A phenylalanine on a loop of large ribosomal subunit protein uL5, from Haloarcula marismortui, marks this target site, beside a stretch of sheet with several glycines and acidic residues. The starting binder was a helical miniprotein of 63 residues. All structures here were modeled, and the effects on binding are estimates that no experiment has tested.

Target sequence: SSESESGGDFHEMREPRIEKVVVHMGIGHGGRDLANAEDILGEITGQMPVRTKAKRTVGEFDIREGDPIGAKVTLRDEMAEEFLQTALPLAELATSQFDDTGNFSFGVEEHTEFPSQEYDPSIGIYGLDVTVNLVRPGYRVAKRDKASRSIPTKHRLNPADAVAFIESTYDVEVSE

Starting binder: QDFTDAEYIDIARLYYDALGYDGPIDMKFAVKNFKSRLARATAGETKEIIEKALAKRRARRAQ

Predicted starting complex, target first:
Amino acid sequence: SSESESGGDFHEMREPRIEKVVVHMGIGHGGRDLANAEDILGEITGQMPVRTKAKRTVGEFDIREGDPIGAKVTLRDEMAEEFLQTALPLAELATSQFDDTGNFSFGVEEHTEFPSQEYDPSIGIYGLDVTVNLVRPGYRVAKRDKASRSIPTKHRLNPADAVAFIESTYDVEVSE
Amino acid sequence: QDFTDAEYIDIARLYYDALGYDGPIDMKFAVKNFKSRLARATAGETKEIIEKALAKRRARRAQ
């Protein structure tokens, strides 16, 4: 079989990208508060959220397995990018928020910080938790240079690379 | 009442475990969200729920 040496050089494997962004609001119960959270999350993200149900019983919160306790949305591609453009400047980012695989999380304390949102006393204030998964597309495969028969474990983005990517892409500062 | 940061971290971990969340969590920022909501308890019920959970957790650890 023939190979294209100009188009298949693996150089673009070095650039990280956003795999997904998960935005969730943990309410701990159903009812009006959960409905409000779903509306807020839908307006902020432009995507219909799903309710999260308790994975197990937690007596401290009077939560039983299967109870509706929150709302979440998983954003990918352009929707994830658009969300991060708005949300990252609202966050206080620190290197400690990045794990050893380059994924990170942050919170937005008040939903009214988003441009689409106005304070409504009957609804109140809700916080959001955001997690961001980054990946480096494509593995570097040791193909003809060595007799390597196994692919190394997935090449993960390290925290320093993730921080640099986020700072440059979204023009934000990640403090030490 | 005055709950410690360590107690907020502990109860936040229980909460996120209940959500079934497997991704990275900055527990320092998760605690900030809980404490911020308590301080701004315009939703009332959220503050009461968190404080009840913290009190139950503290009581269990005293036994």

That phenylalanine, target Phe61, met binder helices 1 and 3. Each design below was made from the working design, the best so far, and compared with it.

## Design 1

Binder isoleucine 11 was changed to leucine and phenylalanine 29 to tyrosine. Ile11 had rested on target Glu60 and Phe61, and Phe29 on Glu92 and Gln97. The pair was predicted to be harmless but no help, and was not kept. Tyr29 hydrogen-bonded to target Asp129 and the backbone of Phe106 and Gly107, while Leu11 only grazed Phe61, so gains and losses may have canceled.

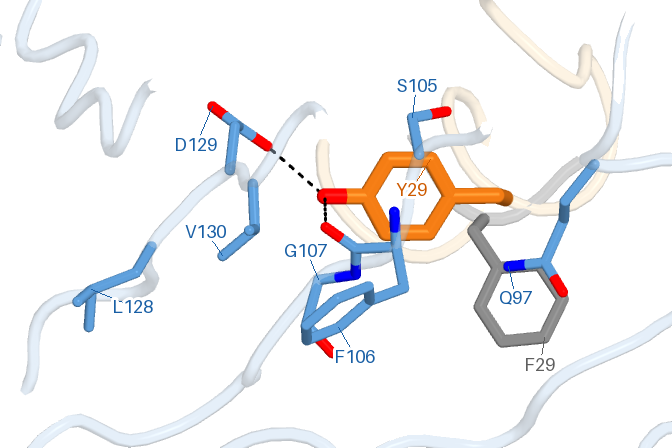
Phenylalanine 29 to tyrosine near target Phe106, Gly107 and Asp129, with the old side chain gray, the new one orange and target residues blue. Only one of the repeated predictions is pictured each time, with dashes for its possible hydrogen bonds; the text goes by what most predictions agree on, which may be fewer bonds.

## Design 2

Phenylalanine 29 to tyrosine returned, with alanine 41 to leucine at a loop position lacking steady target contact. The calculation disfavored this design. The binder shifted, laying Tyr29 across target Gly107 to Glu109 and Gly127 to Asp129, while Leu41 found no lasting partner. Helix 1 lost contacts with target Glu60 and Phe61, perhaps outweighing the new packing.

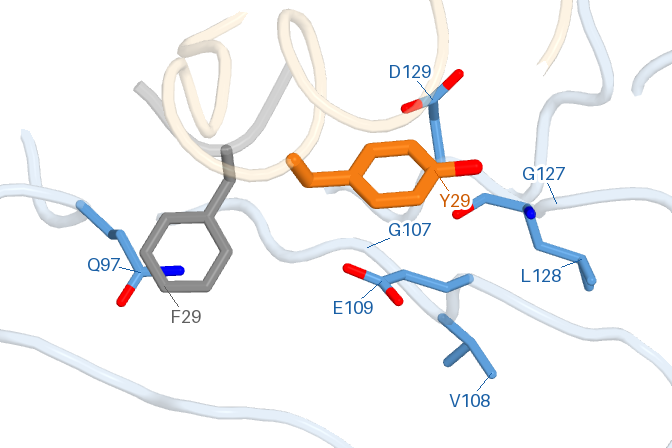
Phenylalanine 29 to tyrosine, with target Gly107, Glu109, Leu128 and Asp129.

## Design 3

Two binder loop residues changed, proline 24 to tyrosine and threonine 42 to phenylalanine. Pro24 had sat against target Asp99 and Asn103, while Thr42 had brushed Gly124 and Ile125. Together they were predicted to impair binding severely. No reliable placement of the binder emerged, leaving no contacts to explain why.

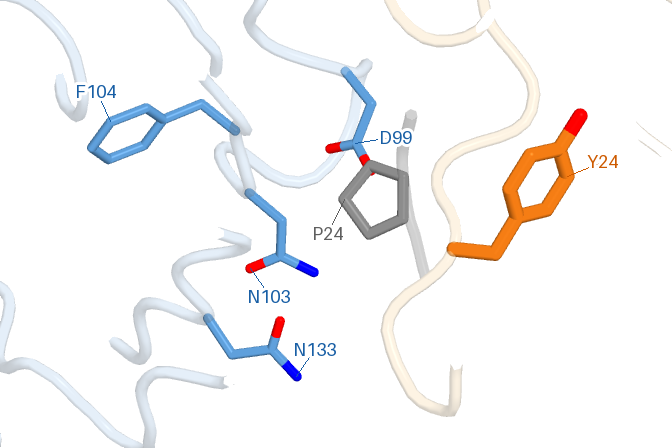
Proline 24 to tyrosine, with target Asp99, Asn103 and Phe104.

## Design 4

Next came isoleucine 11 to asparagine and aspartate 26 to leucine. Ile11 had lain on target Glu60 and Phe61; Asp26 had touched Gln97 and bonded through its backbone to Ser105. The result was inferior by the score. In a shifted binder, Leu26 met target His24 and Asn11 scarcely reached Phe61, whose ring probably suits a nonpolar neighbor better.

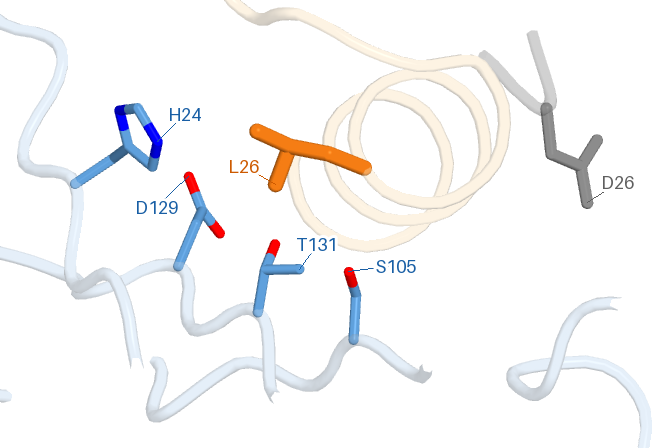
Aspartate 26 to leucine near target His24 and Ser105, with the old binder laid onto the new pose.

## Design 5

Tyrosine 15 was changed to tryptophan and asparagine 33 to histidine. Tyr15 had touched target Phe61 and hydrogen-bonded to the backbone of Gly26, Ile27 and Gly28; Asn33 had skimmed Gly107, Glu109 and Asp129. Predicted to strengthen binding, this became the working design. Trp15 covered target Gly26 to Gly28 and Phe61, and His33 settled against Gly107 and Glu109. Glycines leave backbone exposed for rings to lie on, which may have helped either change.

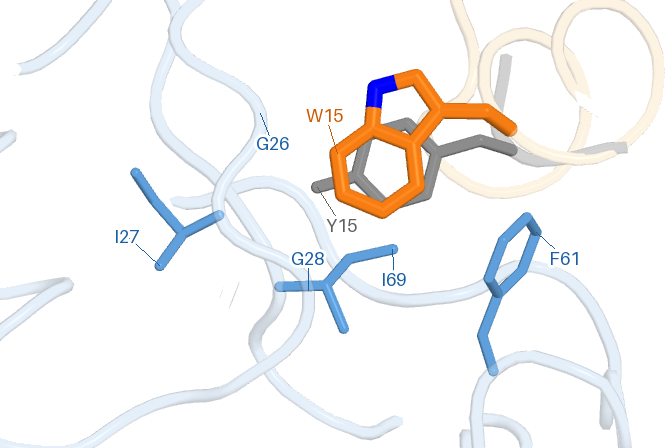
Tyrosine 15 to tryptophan, with target Gly26, Ile27, Gly28 and Phe61.

## Design 6

Serine 36 to tyrosine was paired with isoleucine 49 to glutamine. Ser36 had hydrogen-bonded to target Glu109, and Ile49 had leaned on Gly28, His29 and Phe61. Predicted binding hardly moved, and the working design stood. Tyr36 bonded to target Glu110 and Gln49 to the Phe61 backbone, possibly just repaying the lost nonpolar packing.

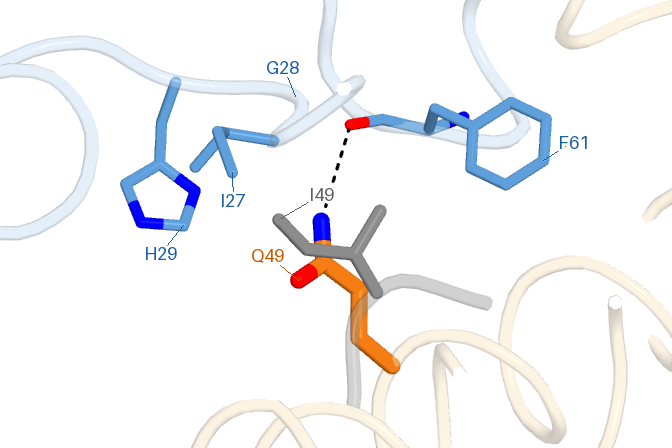
Isoleucine 49 to glutamine, with target Gly28, His29 and Phe61.

## Design 7

Phenylalanine 29 to tyrosine now accompanied a reversal, histidine 33 to asparagine. Phe29 had contacted target Gln97 and Phe106, and His33 had touched Gly107 and Glu109. This design was superior by the score, and both changes were carried forward. Tyr29 touched only target Gln97 and Asn33 made glancing contacts, which explains little. New helix 1 packing on target Val58 and His24 may have contributed.

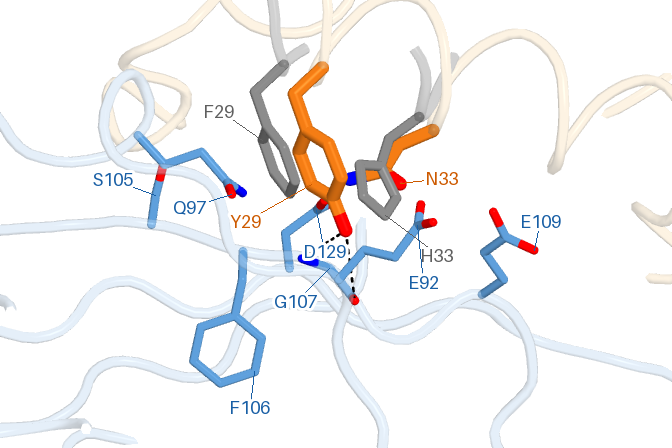
Phenylalanine 29 to tyrosine and histidine 33 to asparagine, with target Gln97, Gly107 and Glu109.

## Design 8

The changes were aspartate 17 to glutamate and serine 36 to arginine. Asp17 had formed a salt bridge with target Arg56, and Ser36 had rested on Glu109. They were predicted to weaken binding. Glu17 kept the bridge and Arg36 added one to target Glu109, but helix 1 lost packing on Ile27, His24 and Asp129, which perhaps mattered more.

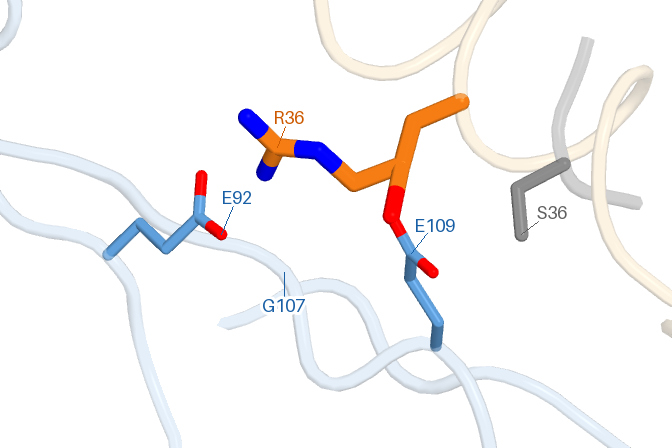
Serine 36 to arginine, with target Glu92, Gly107 and Glu109.

## Design 9

Aspartate 17 to glutamate was tried again, with tryptophan 15 to tyrosine. Trp15 had covered target Ile27, Gly28 and Phe61, while Asp17 paired with Arg56. The combination was predicted to be harmful. The salt bridge survived, but Tyr15 touched only target Phe61, and binder Tyr16 let go of target Asp129, both plausible costs.

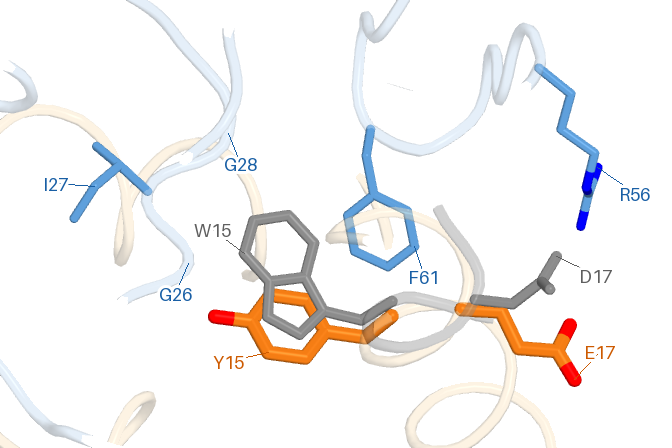
Tryptophan 15 to tyrosine and aspartate 17 to glutamate, with target Ile27, Arg56 and Phe61.

## Design 10

Here tryptophan 15 to tyrosine joined serine 36 to arginine. Again, Trp15 had lain over target Ile27, Gly28 and Phe61, and Ser36 against Glu109. The calculation slightly favored the pair, making this the working design. The binder shifted, with Tyr15 hydrogen-bonding to the backbone of target Ile27, and Arg36 to that of Glu109. Each change had lost alongside Glu17, suggesting that glutamate was the liability, though it was never tested alone.

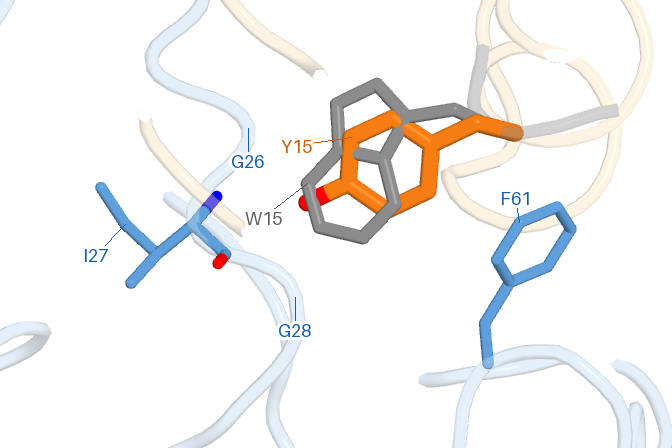
Tryptophan 15 to tyrosine, with target Gly26, Ile27, Gly28 and Phe61.

## Design 11

Isoleucine 11 was changed to tryptophan and leucine 19 to histidine. Ile11 had touched target Phe61, and Leu19 had nestled against Gly26 and Ile69. Binding was predicted to weaken sharply. Both new residues kept those partners and added others, but binder Asp17 and Ala18 lost contacts with target Arg56, Val58 and Phe61. Bulk at 11, or a polar ring against Ile69, may have unseated helix 1.

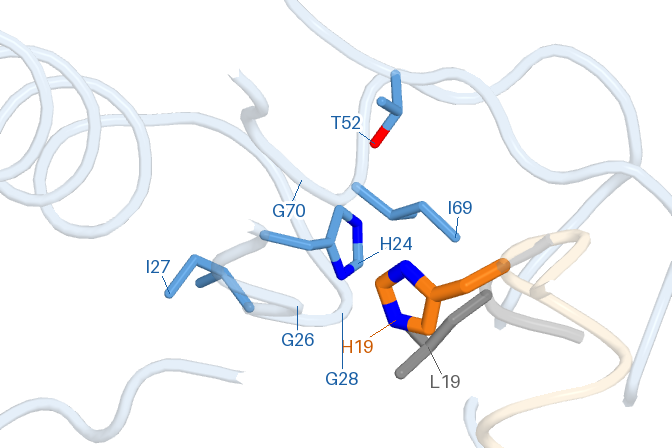
Leucine 19 to histidine, with target His24, Gly26 and Ile69.

## Design 12

Proline 24 to tyrosine reappeared with arginine 37 to histidine. Pro24 had spanned target Asn103 to Ser105 and Thr131, whereas Arg37 had only skirted Ile27 to His29 and Phe61. This design was far inferior by the score. The binder could not be placed with confidence, possibly because its loop needed proline's rigidity.

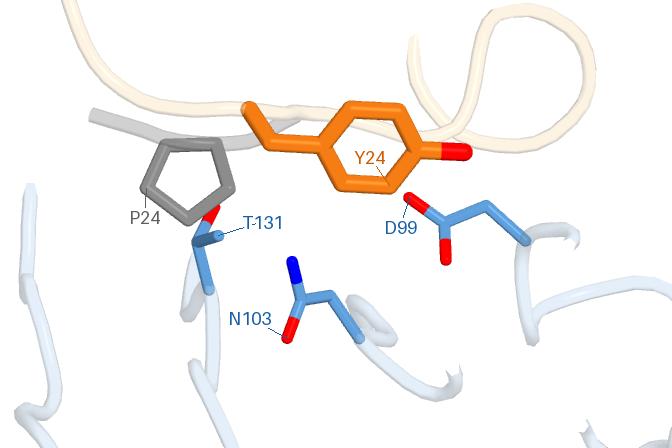
Proline 24 to tyrosine near target Asp99, Asn103 and Thr131, with the old binder laid onto the new pose.

## Design 13

Tyrosine 21 to lysine came with lysine 32 to histidine. Tyr21 had lain against target His24 and Asp129, and Lys32 had formed a salt bridge with Glu109. The changes were predicted to be neutral and were not kept. Lys21 bridged to target Asp129 and bonded to Ser105 and Thr131, while His32 merely touched Glu109, so one charge pair may have replaced another.

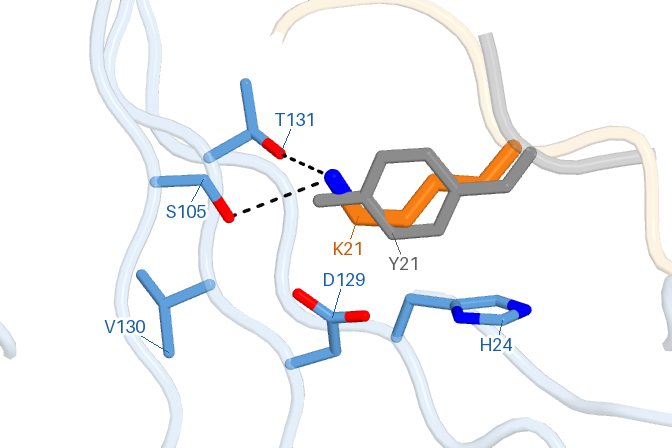
Tyrosine 21 to lysine, with target Ser105, Asp129 and Thr131.

## Design 14

Proline 24 was changed to aspartate and arginine 37 to serine. As before, Pro24 had sat on target Asn103 to Ser105 and Thr131, with Arg37 at the interface's fringe. The calculation strongly disfavored the pair and gave no trustworthy complex. Lost loop rigidity is again plausible, although removing Arg37 may also have mattered.

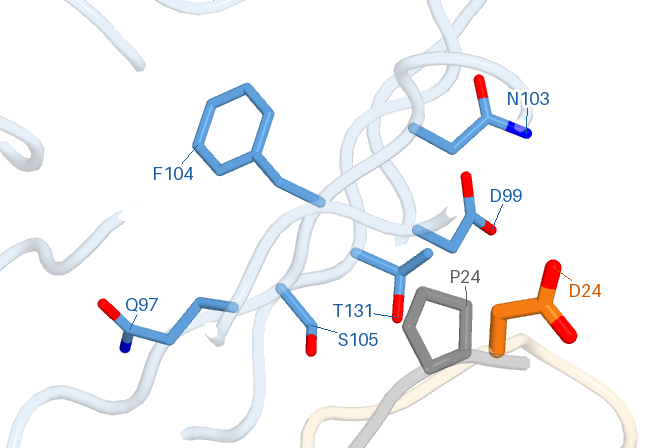
Proline 24 to aspartate, with target Asn103, Phe104, Ser105 and Thr131.

## What the predictions favor

Design 10 was the best overall: QDFTDAEYIDIARLYYDALGYDGPIDMKYAVKNFKRRLARATAGETKEIIEKALAKRRARRAQ

It differed from the start only by phenylalanine 29 to tyrosine and serine 36 to arginine, yet was far superior by the score. Its interface was predicted with moderate confidence.

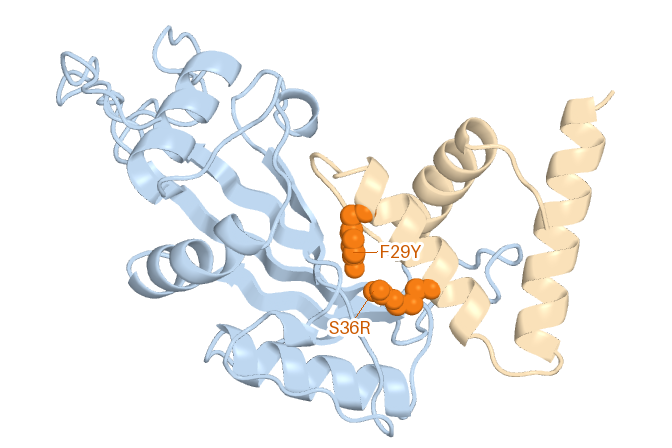
The final complex, with the target pale blue, the binder pale orange, and binder Tyr29 and Arg36 as orange spheres.

The predictions favor a binder whose helix 1 brings nonpolar Ile11, Leu14 and Ala18 and an aromatic residue 15 against target Phe61, with Leu19 on target Gly26 and Ile69. Tyrosine and tryptophan each served at 15, depending on accompanying changes. Binder Tyr16 and Asp17 supply polar links to target Asp129 and Arg56. On helix 2, the favored design lays Tyr29 over target Gly107 and Gly127 and brings Lys32 and Arg36 to target Glu109, although Tyr29 and Arg36 were favored only in some combinations.

The calculations argue against replacing binder Pro24, lengthening Asp17 to glutamate, or combining a bulky residue 11 with a polar residue 19. Each warning rests on paired changes, but together they favor preserving the fit of helix 1 and the proline loop that follows it.